# Minibinder interface with a methyltransferase domain-containing protein

Target, a methyltransferase domain-containing protein: MVEYYSDRLSGRRLERCYRIAPPRILRHLRAELDFVADFVGPFDLVLELGCGYGRVLTELCSKAGDVVGIDVSGGSLGYAREYVGSSGKVQLFHMNALSLGFNDDVFDVVVCIQNGISAFHVDPIELVRESLRVTRPNGFCVFSSYSDKIWEERLEWFSIQSEEGLLGEIDWEKTERGQIVCKDGFTATTFREVDFEEIASALGLEAHLLEIDESCLFCCIEKGA

Starting binder, 82 residues: NLEEELTEKAKEALRKFLEEHGVKVTEELIKALEKRVEEEVEEELEAAGDDEDEESFPYEPSFLDGVVDDVLVSFNNDFFKR

The predicted pose of the binder on its target:
């Protein structure tokens, strides 16, 4: 189900998912954005993987020099052009995160949040490897997943999405802590500290893990010189 | 003529944009994108109709930026998805 967010849940439907978020999830979203914004400076070239309709891009462009978003969903990118407006600082590309059309060593910061590392349904080791390839020496890759501490609120949020017809019916027999399964094939799981540590070990990297707001687990990787 | 001049300026804008953003440019990619630029400029001029003064048409950087954006978003499926 690699294309769920490109085929069924893109553009205005994806925006609706965020607009219906319960208060605790709204706090989570704000905390996640604030943390990422602290990684960027006014002269940085920033890449967001899985930018969707540009929710994060609009926040980043107020802090960064230039912001680039990529997604595989033409529907999301089409809406993103409207959503972000014509600031001149946001550039959009239709790309697969495992095969980025950029040279080596381009971006100061590469960002993949809102559990994109799981939601893309790709090999996470290859995703991190490709992210690092396009990151400048001494630049950063920043990944996030949900903390186990926000599981109940995350499940509530996804249940609301299902009731609104944005997701398929929750499969309560297959859904368990950390993994949401819908009967239409949607799946969402999370990465824990051990999962990020395994990825870092496989790539010979040091990952800096941090939990924010009791809701966000971040994995920050600095590309060496 | 106007179409040819705008097309060449749009191609130059495309190449500059790709370089500035670190896009990996192959001969296959640039030829395909420039062909889409030709099509997009033609479509924009047809939409503008017959009452424009081609020799006095104001050169607007935002027009060229718009052409480049439309080309890149609509085209990426074939060359960036490997």
């Amino acid at each position: 189900m690699v294309e769920y967010y490109s085929d069924r849940l893109s553009g205005r439907r994806l925006e609706r998912c965020y607009r219906i978020a319960p208060p605790r999830i709204l706090r989570h979203l704000r905390a996640e954005l604030d943390f990422v914004a602290d990684f960027v400076g006014p002269f940085d070239l920033v890449l967001e993987l899985g930018c969707g309709y540009g929710r994060v891009l609009t926040e980043l462009c107020s802090k960064a020099g230039d912001v680039v978003g990529i997604d595989v969903s033409g529907g999301s990118l089409g809406y993103a052009r409207e959503y972000v407006g014509s600031s001149g600082k946001v550039q959009l590309f239709h790309m697969n995160a495992l095969s980025l059309g950029f040279n080596d060593d381009v971006f100061d910061v590469v960002v993949c949040i809102q559990n994109g590392i799981s939601a893309f349904h790709v090999d996470p080791i290859e995703l991190v490897r490709e992210s690092l390839r396009v990151t400048r020496p001494n630049g950063f890759c920043v990944f996030s997943s949900y903390s186990d501490k926000i599981w109940e609120e995350r499940l509530e949020w996804f249940s609301i999405q299902s009731e609104e017809g944005l997701l398929g019916e929750i499969d309560w027999e297959k859904t368990e802590r950390g993994q949401i399964v819908c009967k239409d094939g949607f799946t969402a799981t999370t990465f824990r500290e051990v999962d990020f540590e395994e990825i870092a070990s496989a790539l010979g990297l040091e990952a800096h893990l941090l939990e924010i707001d009791e809701s966000c687990l971040f994995c920050c990787i600095e590309k060496g010189a | 003529n106007l179409e040819e001049e705008l097309t060449e300026k749009a191609k130059e804008a495309l190449r500059k944009f790709l370089e500035e953003h670190g896009v990996k440019v192959t001969e296959e990619l640039i030829k395909a994108l420039e062909k889409r630029v030709e099509e997009e400029v033609e479509e924009e001029l047809e939409a503008a109709g017959d009452d424009e003064d081609e020799e006095s048409f104001p050169y607007e950087p935002s027009f060229l930026d718009g052409v480049v954006d439309d080309v890149l978003v609509s085209f990426n499926n074939d060359f960036f998805k490997r």

The target site centred on a strand running from Q91 to H94, with L45, D66 and V68 on neighbouring strands. Around it lay a helix carrying L77 and R81, and a loop stretch from M95 to N103. All structures and outcomes here were computed by modelling and scoring the interface, and none was measured. Each round was compared with the parent sequence, the best design up to that point.

## The first helix and the binder's loops

Round 1 made H21Y+K24L, in the binder's first helix and the following loop. The starting binder had no reliable placement, so the old residues had no assignable contacts. The variant was predicted to bind far better and became the parent sequence. Y21 lay against target L45, D66, V68 and Q91, while L24 touched target F102 and formed a backbone hydrogen bond with G101. A larger ring and an uncharged side chain plausibly suited this partly nonpolar surface, though their contributions could not be separated.

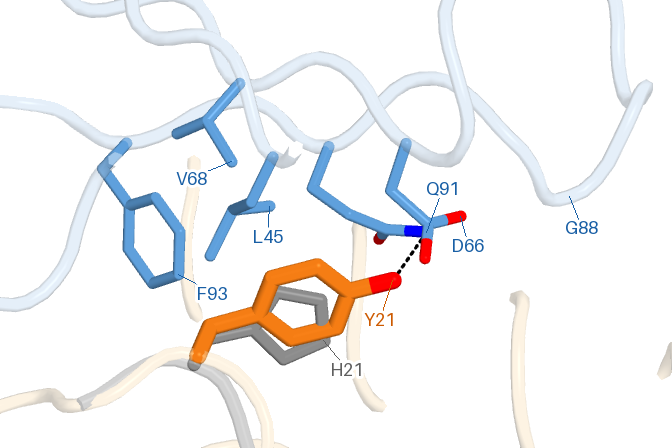
H21Y beside target L45, D66, V68, Q91 and F93, with the old side chain gray, the new one orange and target residues blue. The close-ups each come from a single predicted structure, whose polar contacts are dashed; the text counts only contacts that most of the models share.

Round 2 tried N77L+F80P in the binder's tail loop, where N77 touched target H94, M95 and N96, and F80 rested on F93 and M95. The pair greatly underperformed in silico, and the model could no longer place the binder with confidence. Proline removed an aromatic ring and restricted the backbone, either of which may have mattered alongside N77L.

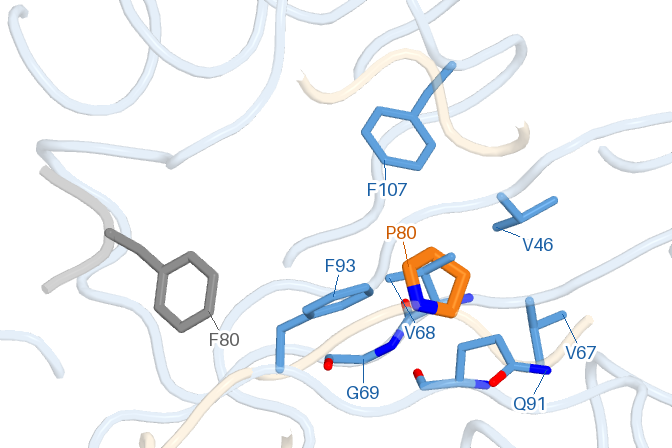
F80P laid onto the earlier design's pose, near target V68, Q91, F93 and F107.

Round 3 combined G22Q+V73I. The backbone of loop residue G22 hydrogen-bonded to target N103, and V73, in the third helix, touched target L77. Predicted binding was far worse, with no dependable pose. Both changes added bulk at the interface, but this round could not show which was responsible.

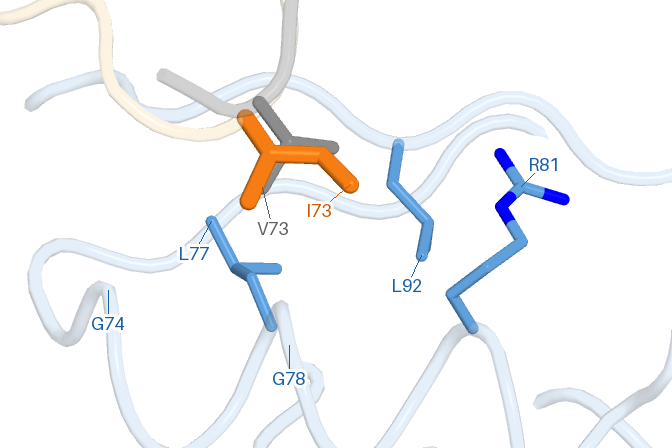
V73I among target L77, G78, R81 and L92.

Round 4 made F17V in the first helix, where the phenylalanine lay against target Q91 and F93. It outperformed the parent sequence in silico and was carried forward. V17 kept only the Q91 contact, while binder Y21 reached F93, D70 formed a salt bridge with target R81, and L72 made a backbone hydrogen bond with target H94. Binder Y21 left target D66, and L24 left F102. The smaller side chain probably let its neighbours settle closer to the central strand.

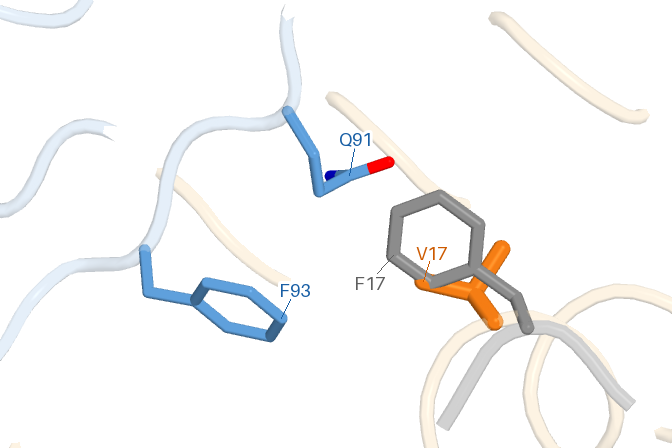
F17V next to target Q91 and F93.

Round 5 tested G22Q alone, at the glycine bonded to target N103. It was expected to hurt binding severely, and the pose became uncertain. Glycine adopts backbone angles that other residues find costly, so it may have made this turn easier to form.

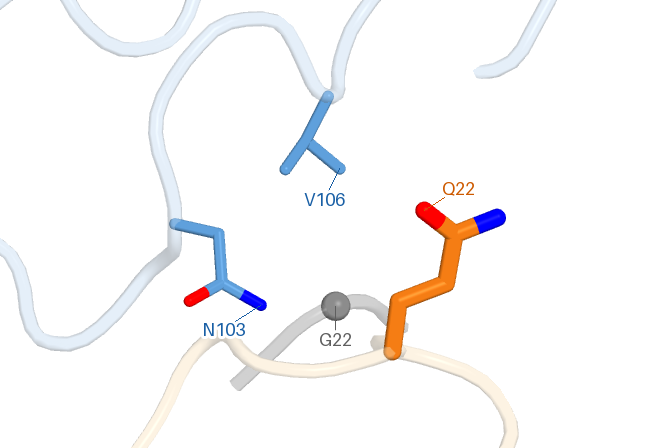
G22Q laid onto the earlier design's pose, beside target N103 and V106.

Round 6 introduced L24S, where the leucine's backbone bonded to target G101. Predicted binding was essentially unchanged, and the parent sequence stayed. Serine kept the same bond, suggesting that the backbone mattered more here than the side chain.

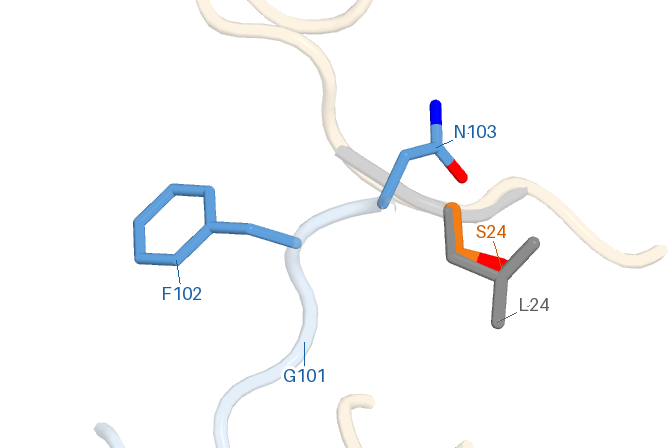
L24S alongside target G101, F102 and N103.

## The third helix and its surroundings

Round 7 paired D69G+V73I in the third helix. D69 touched target R81 and hydrogen-bonded to Q91, while V73 contacted target L77, R81 and L92 and bonded through its backbone to H94. The variant was predicted to bind better and became the parent sequence.

G69 only grazed R81, and I73 retained all but the L77 contact. Binder Y21 regained target D66 but left F93, L24 settled against G101 and F102, and binder L72 and F75 lost their backbone bonds to H94. Removing the aspartate may have made room for the helix to shift, with isoleucine filling the space by L92, but neither change was tested alone.

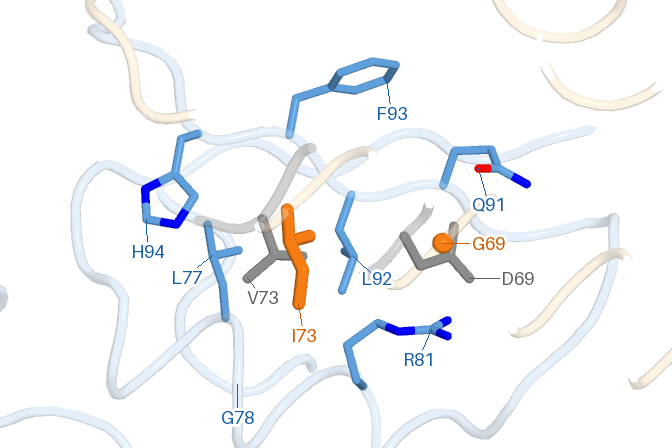
D69G+V73I near target L77, R81, Q91, L92 and H94.

Round 8 made F79K at a tail position with no persistent target contact. The change underperformed in silico. The lysine also stayed clear of the target, yet binder L24 lost its side-chain contacts with G101 and F102, and F80 left F93. Gains elsewhere, including binder K81 against target S99, evidently did not compensate. F79 may have helped shape the tail.

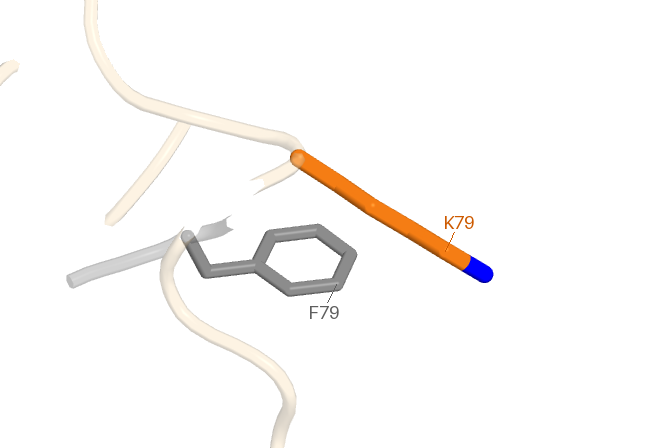
F79K with the old binder laid onto the new pose, and no target residue close enough to draw.

Round 9 combined I30L+D70Q. I30, in the second helix, made no lasting target contact, whereas D70 held the salt bridge to target R81. The pair was predicted to bind worse. L30 remained off the interface, Q70 made only a neutral hydrogen bond to R81, and binder R82 lost its bonds to target S99. Losing the charge pair was a likely cause, although an effect of I30L on the fold could not be excluded.

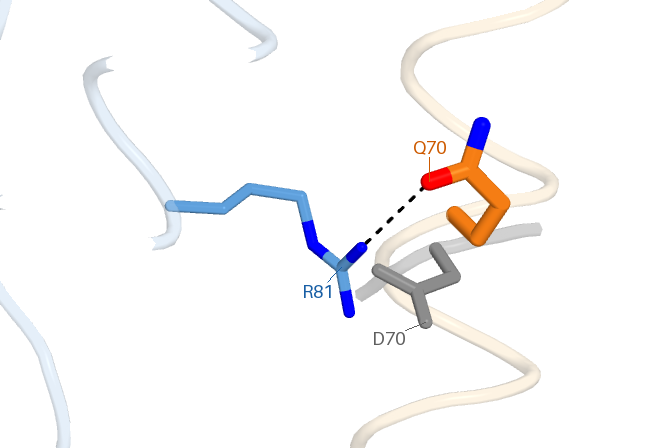
D70Q facing target R81.

Round 10 joined G22Q+D70Q, altering the residues that engaged target N103 and R81. This variant underperformed by a wide margin in silico and had no trustworthy placement. G22Q alone had done the same to an earlier parent sequence, so the share due to D70Q was unclear.

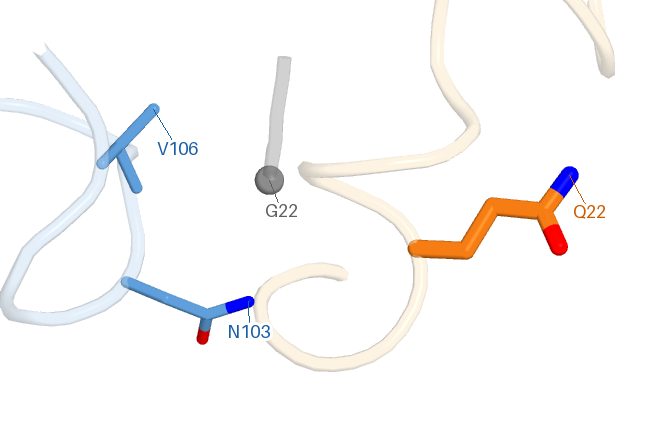
G22Q laid onto the earlier design's pose, with target N103 and V106.

## The tail loop near target M95

Round 11 tried E20K+N77L. E20, in the first helix, brushed target L45, and N77 rested against target M95. The changes were expected to hurt binding. K20 formed a salt bridge with target D66, but binder Y21 lost that residue, L24 loosened from G101 and F102, and the new leucine found no stable contact. The added charge pair apparently did not offset these losses.

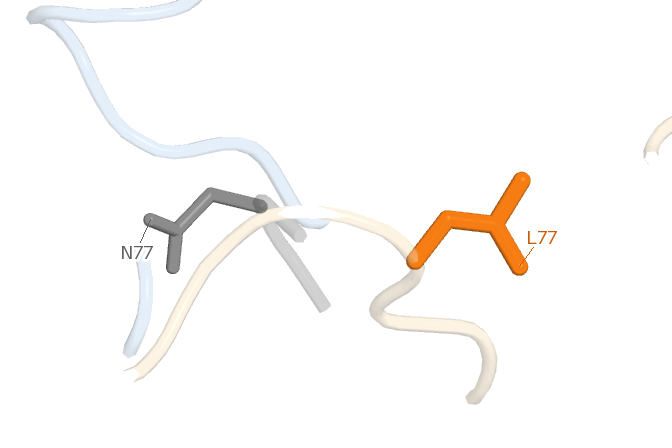
N77L with the old binder laid onto the new pose, and no target residue near enough to show.

Round 12 isolated N77L, replacing the asparagine beside target M95. Predicted binding was worse. The leucine touched target F93 and M95 and made a backbone bond with H94, but binder F80 lost F93 and L24 again loosened. The leucine's own contacts did not explain the result; asparagine may have better supported the loop's shape.

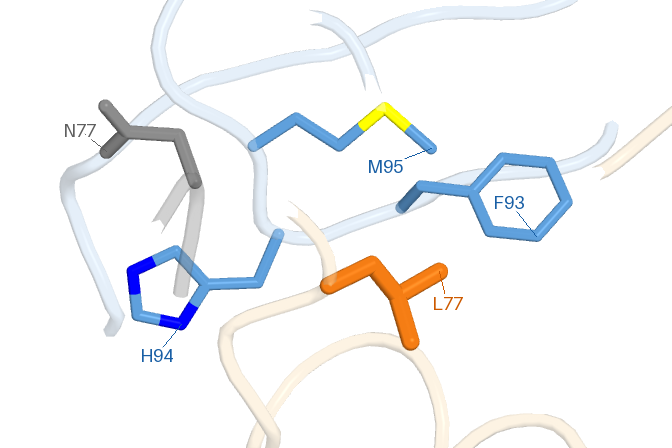
N77L with the old binder laid onto the new pose, by target F93, H94 and M95.

Round 13 made G22Q+N77L, at the contacts with target N103 and M95. The pair underperformed in silico. This time a pose survived, with Q22 keeping a backbone bond to N103 and touching V106, so glutamine could be accommodated. The leucine engaged target H94 and M95, while binder F80 lost both F93 and M95, a plausible part of the cost.

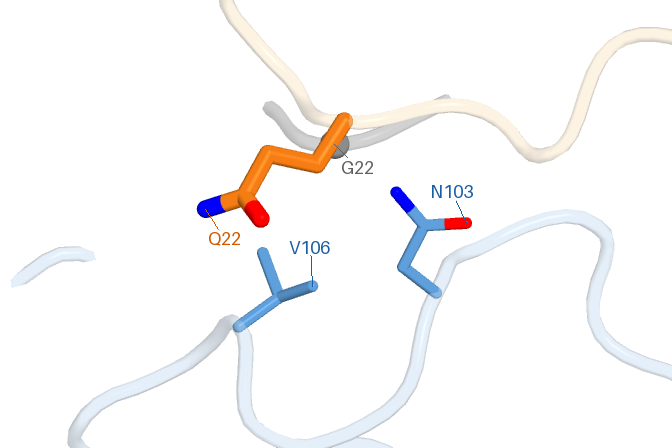
G22Q against target N103 and V106.

Round 14 combined N77L+F79K, changing the asparagine on target M95 and the phenylalanine that lacked a steady partner. Like each change alone, the pair was predicted to bind worse. The leucine touched target F93 and M95, and K79 stayed free. Binder F80 again left F93 and L24 loosened, consistent with a rearranged tail disturbing other contacts.

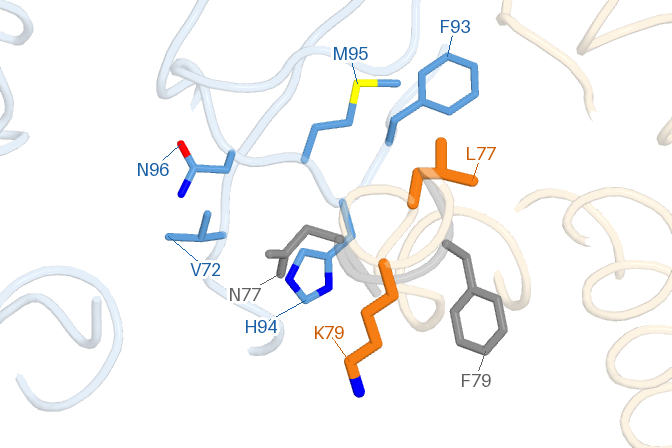
N77L+F79K near target F93, H94, M95 and N96.

## Around target Q91 and F93

Round 15 made L72I, where the third-helix leucine lay on target F93. It performed about level with the parent sequence in silico and was not kept. I72 touched both F93 and Q91, suggesting that either aliphatic shape could cover this patch.

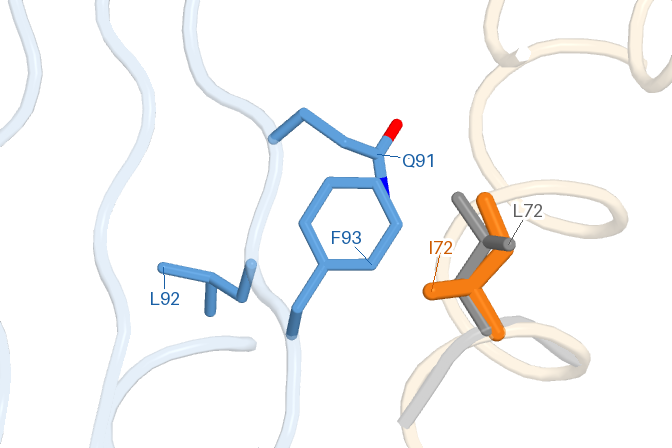
L72I beside target Q91, L92 and F93.

Round 16 tested E20K+L72I, at the light contact with target L45 and the contact with F93. The variant was predicted to bind worse. I72 stayed on F93, and K20 formed a salt bridge with target D66. Binder Y21 left D66 while gaining F93 and F102, and G22 and L24 lost hydrogen bonding to N103 and G101, respectively. Since L72I alone was neutral, E20K was the likelier cause, perhaps by competing with Y21 for D66.

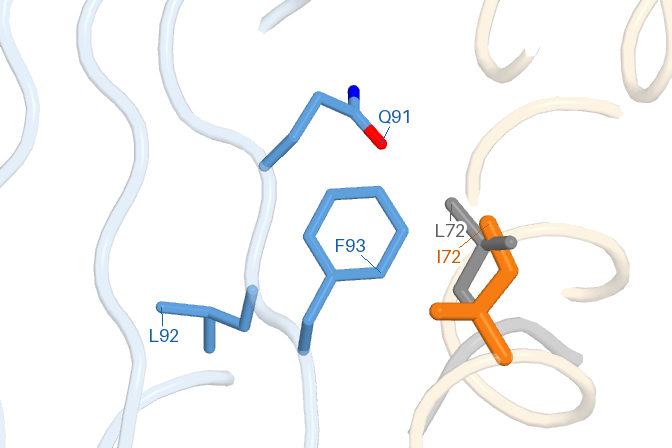
L72I in the double variant, with target Q91, L92 and F93.

## What the target wants from a binder

The best design came from round 7 and carried F17V+H21Y+K24L+D69G+V73I. It had a confidently modelled interface and was predicted to bind far better than the start.

Final sequence: NLEEELTEKAKEALRKVLEEYGVLVTEELIKALEKRVEEEVEEELEAAGDDEDEESFPYEPSFLDGVVGDVLISFNNDFFKR

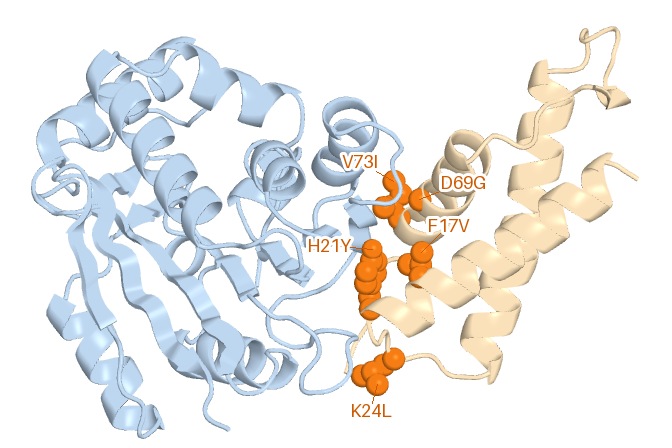
The final complex, with the target pale blue, the binder pale orange and side chains that differ from the start as orange spheres.

The predictions favored nonpolar cover over the target's central strands: tyrosine at binder position 21 across L45, D66, V68 and Q91, a compact valine at 17, and V23, F80 and either leucine or isoleucine at 72 around target F93. Isoleucine at 73, against target R81 and L92, was favored together with glycine at 69.

At the edges, the models favored glycine at 22 for backbone bonding to target N103, while position 24 bonded to G101 with either leucine or serine. They also favored aspartate at 70 opposite target R81 and a tail retaining N77 and F79. Binder R82, never varied, bonded to target S99 and L100 and paired with E130.

The changes to avoid on this evidence were G22Q, N77L and F79K. E20K, D70Q, I30L and F80P were also suspect, though tested only in combinations. A new salt bridge or hydrophobic contact was no guarantee of better predicted binding when established contacts were lost with it.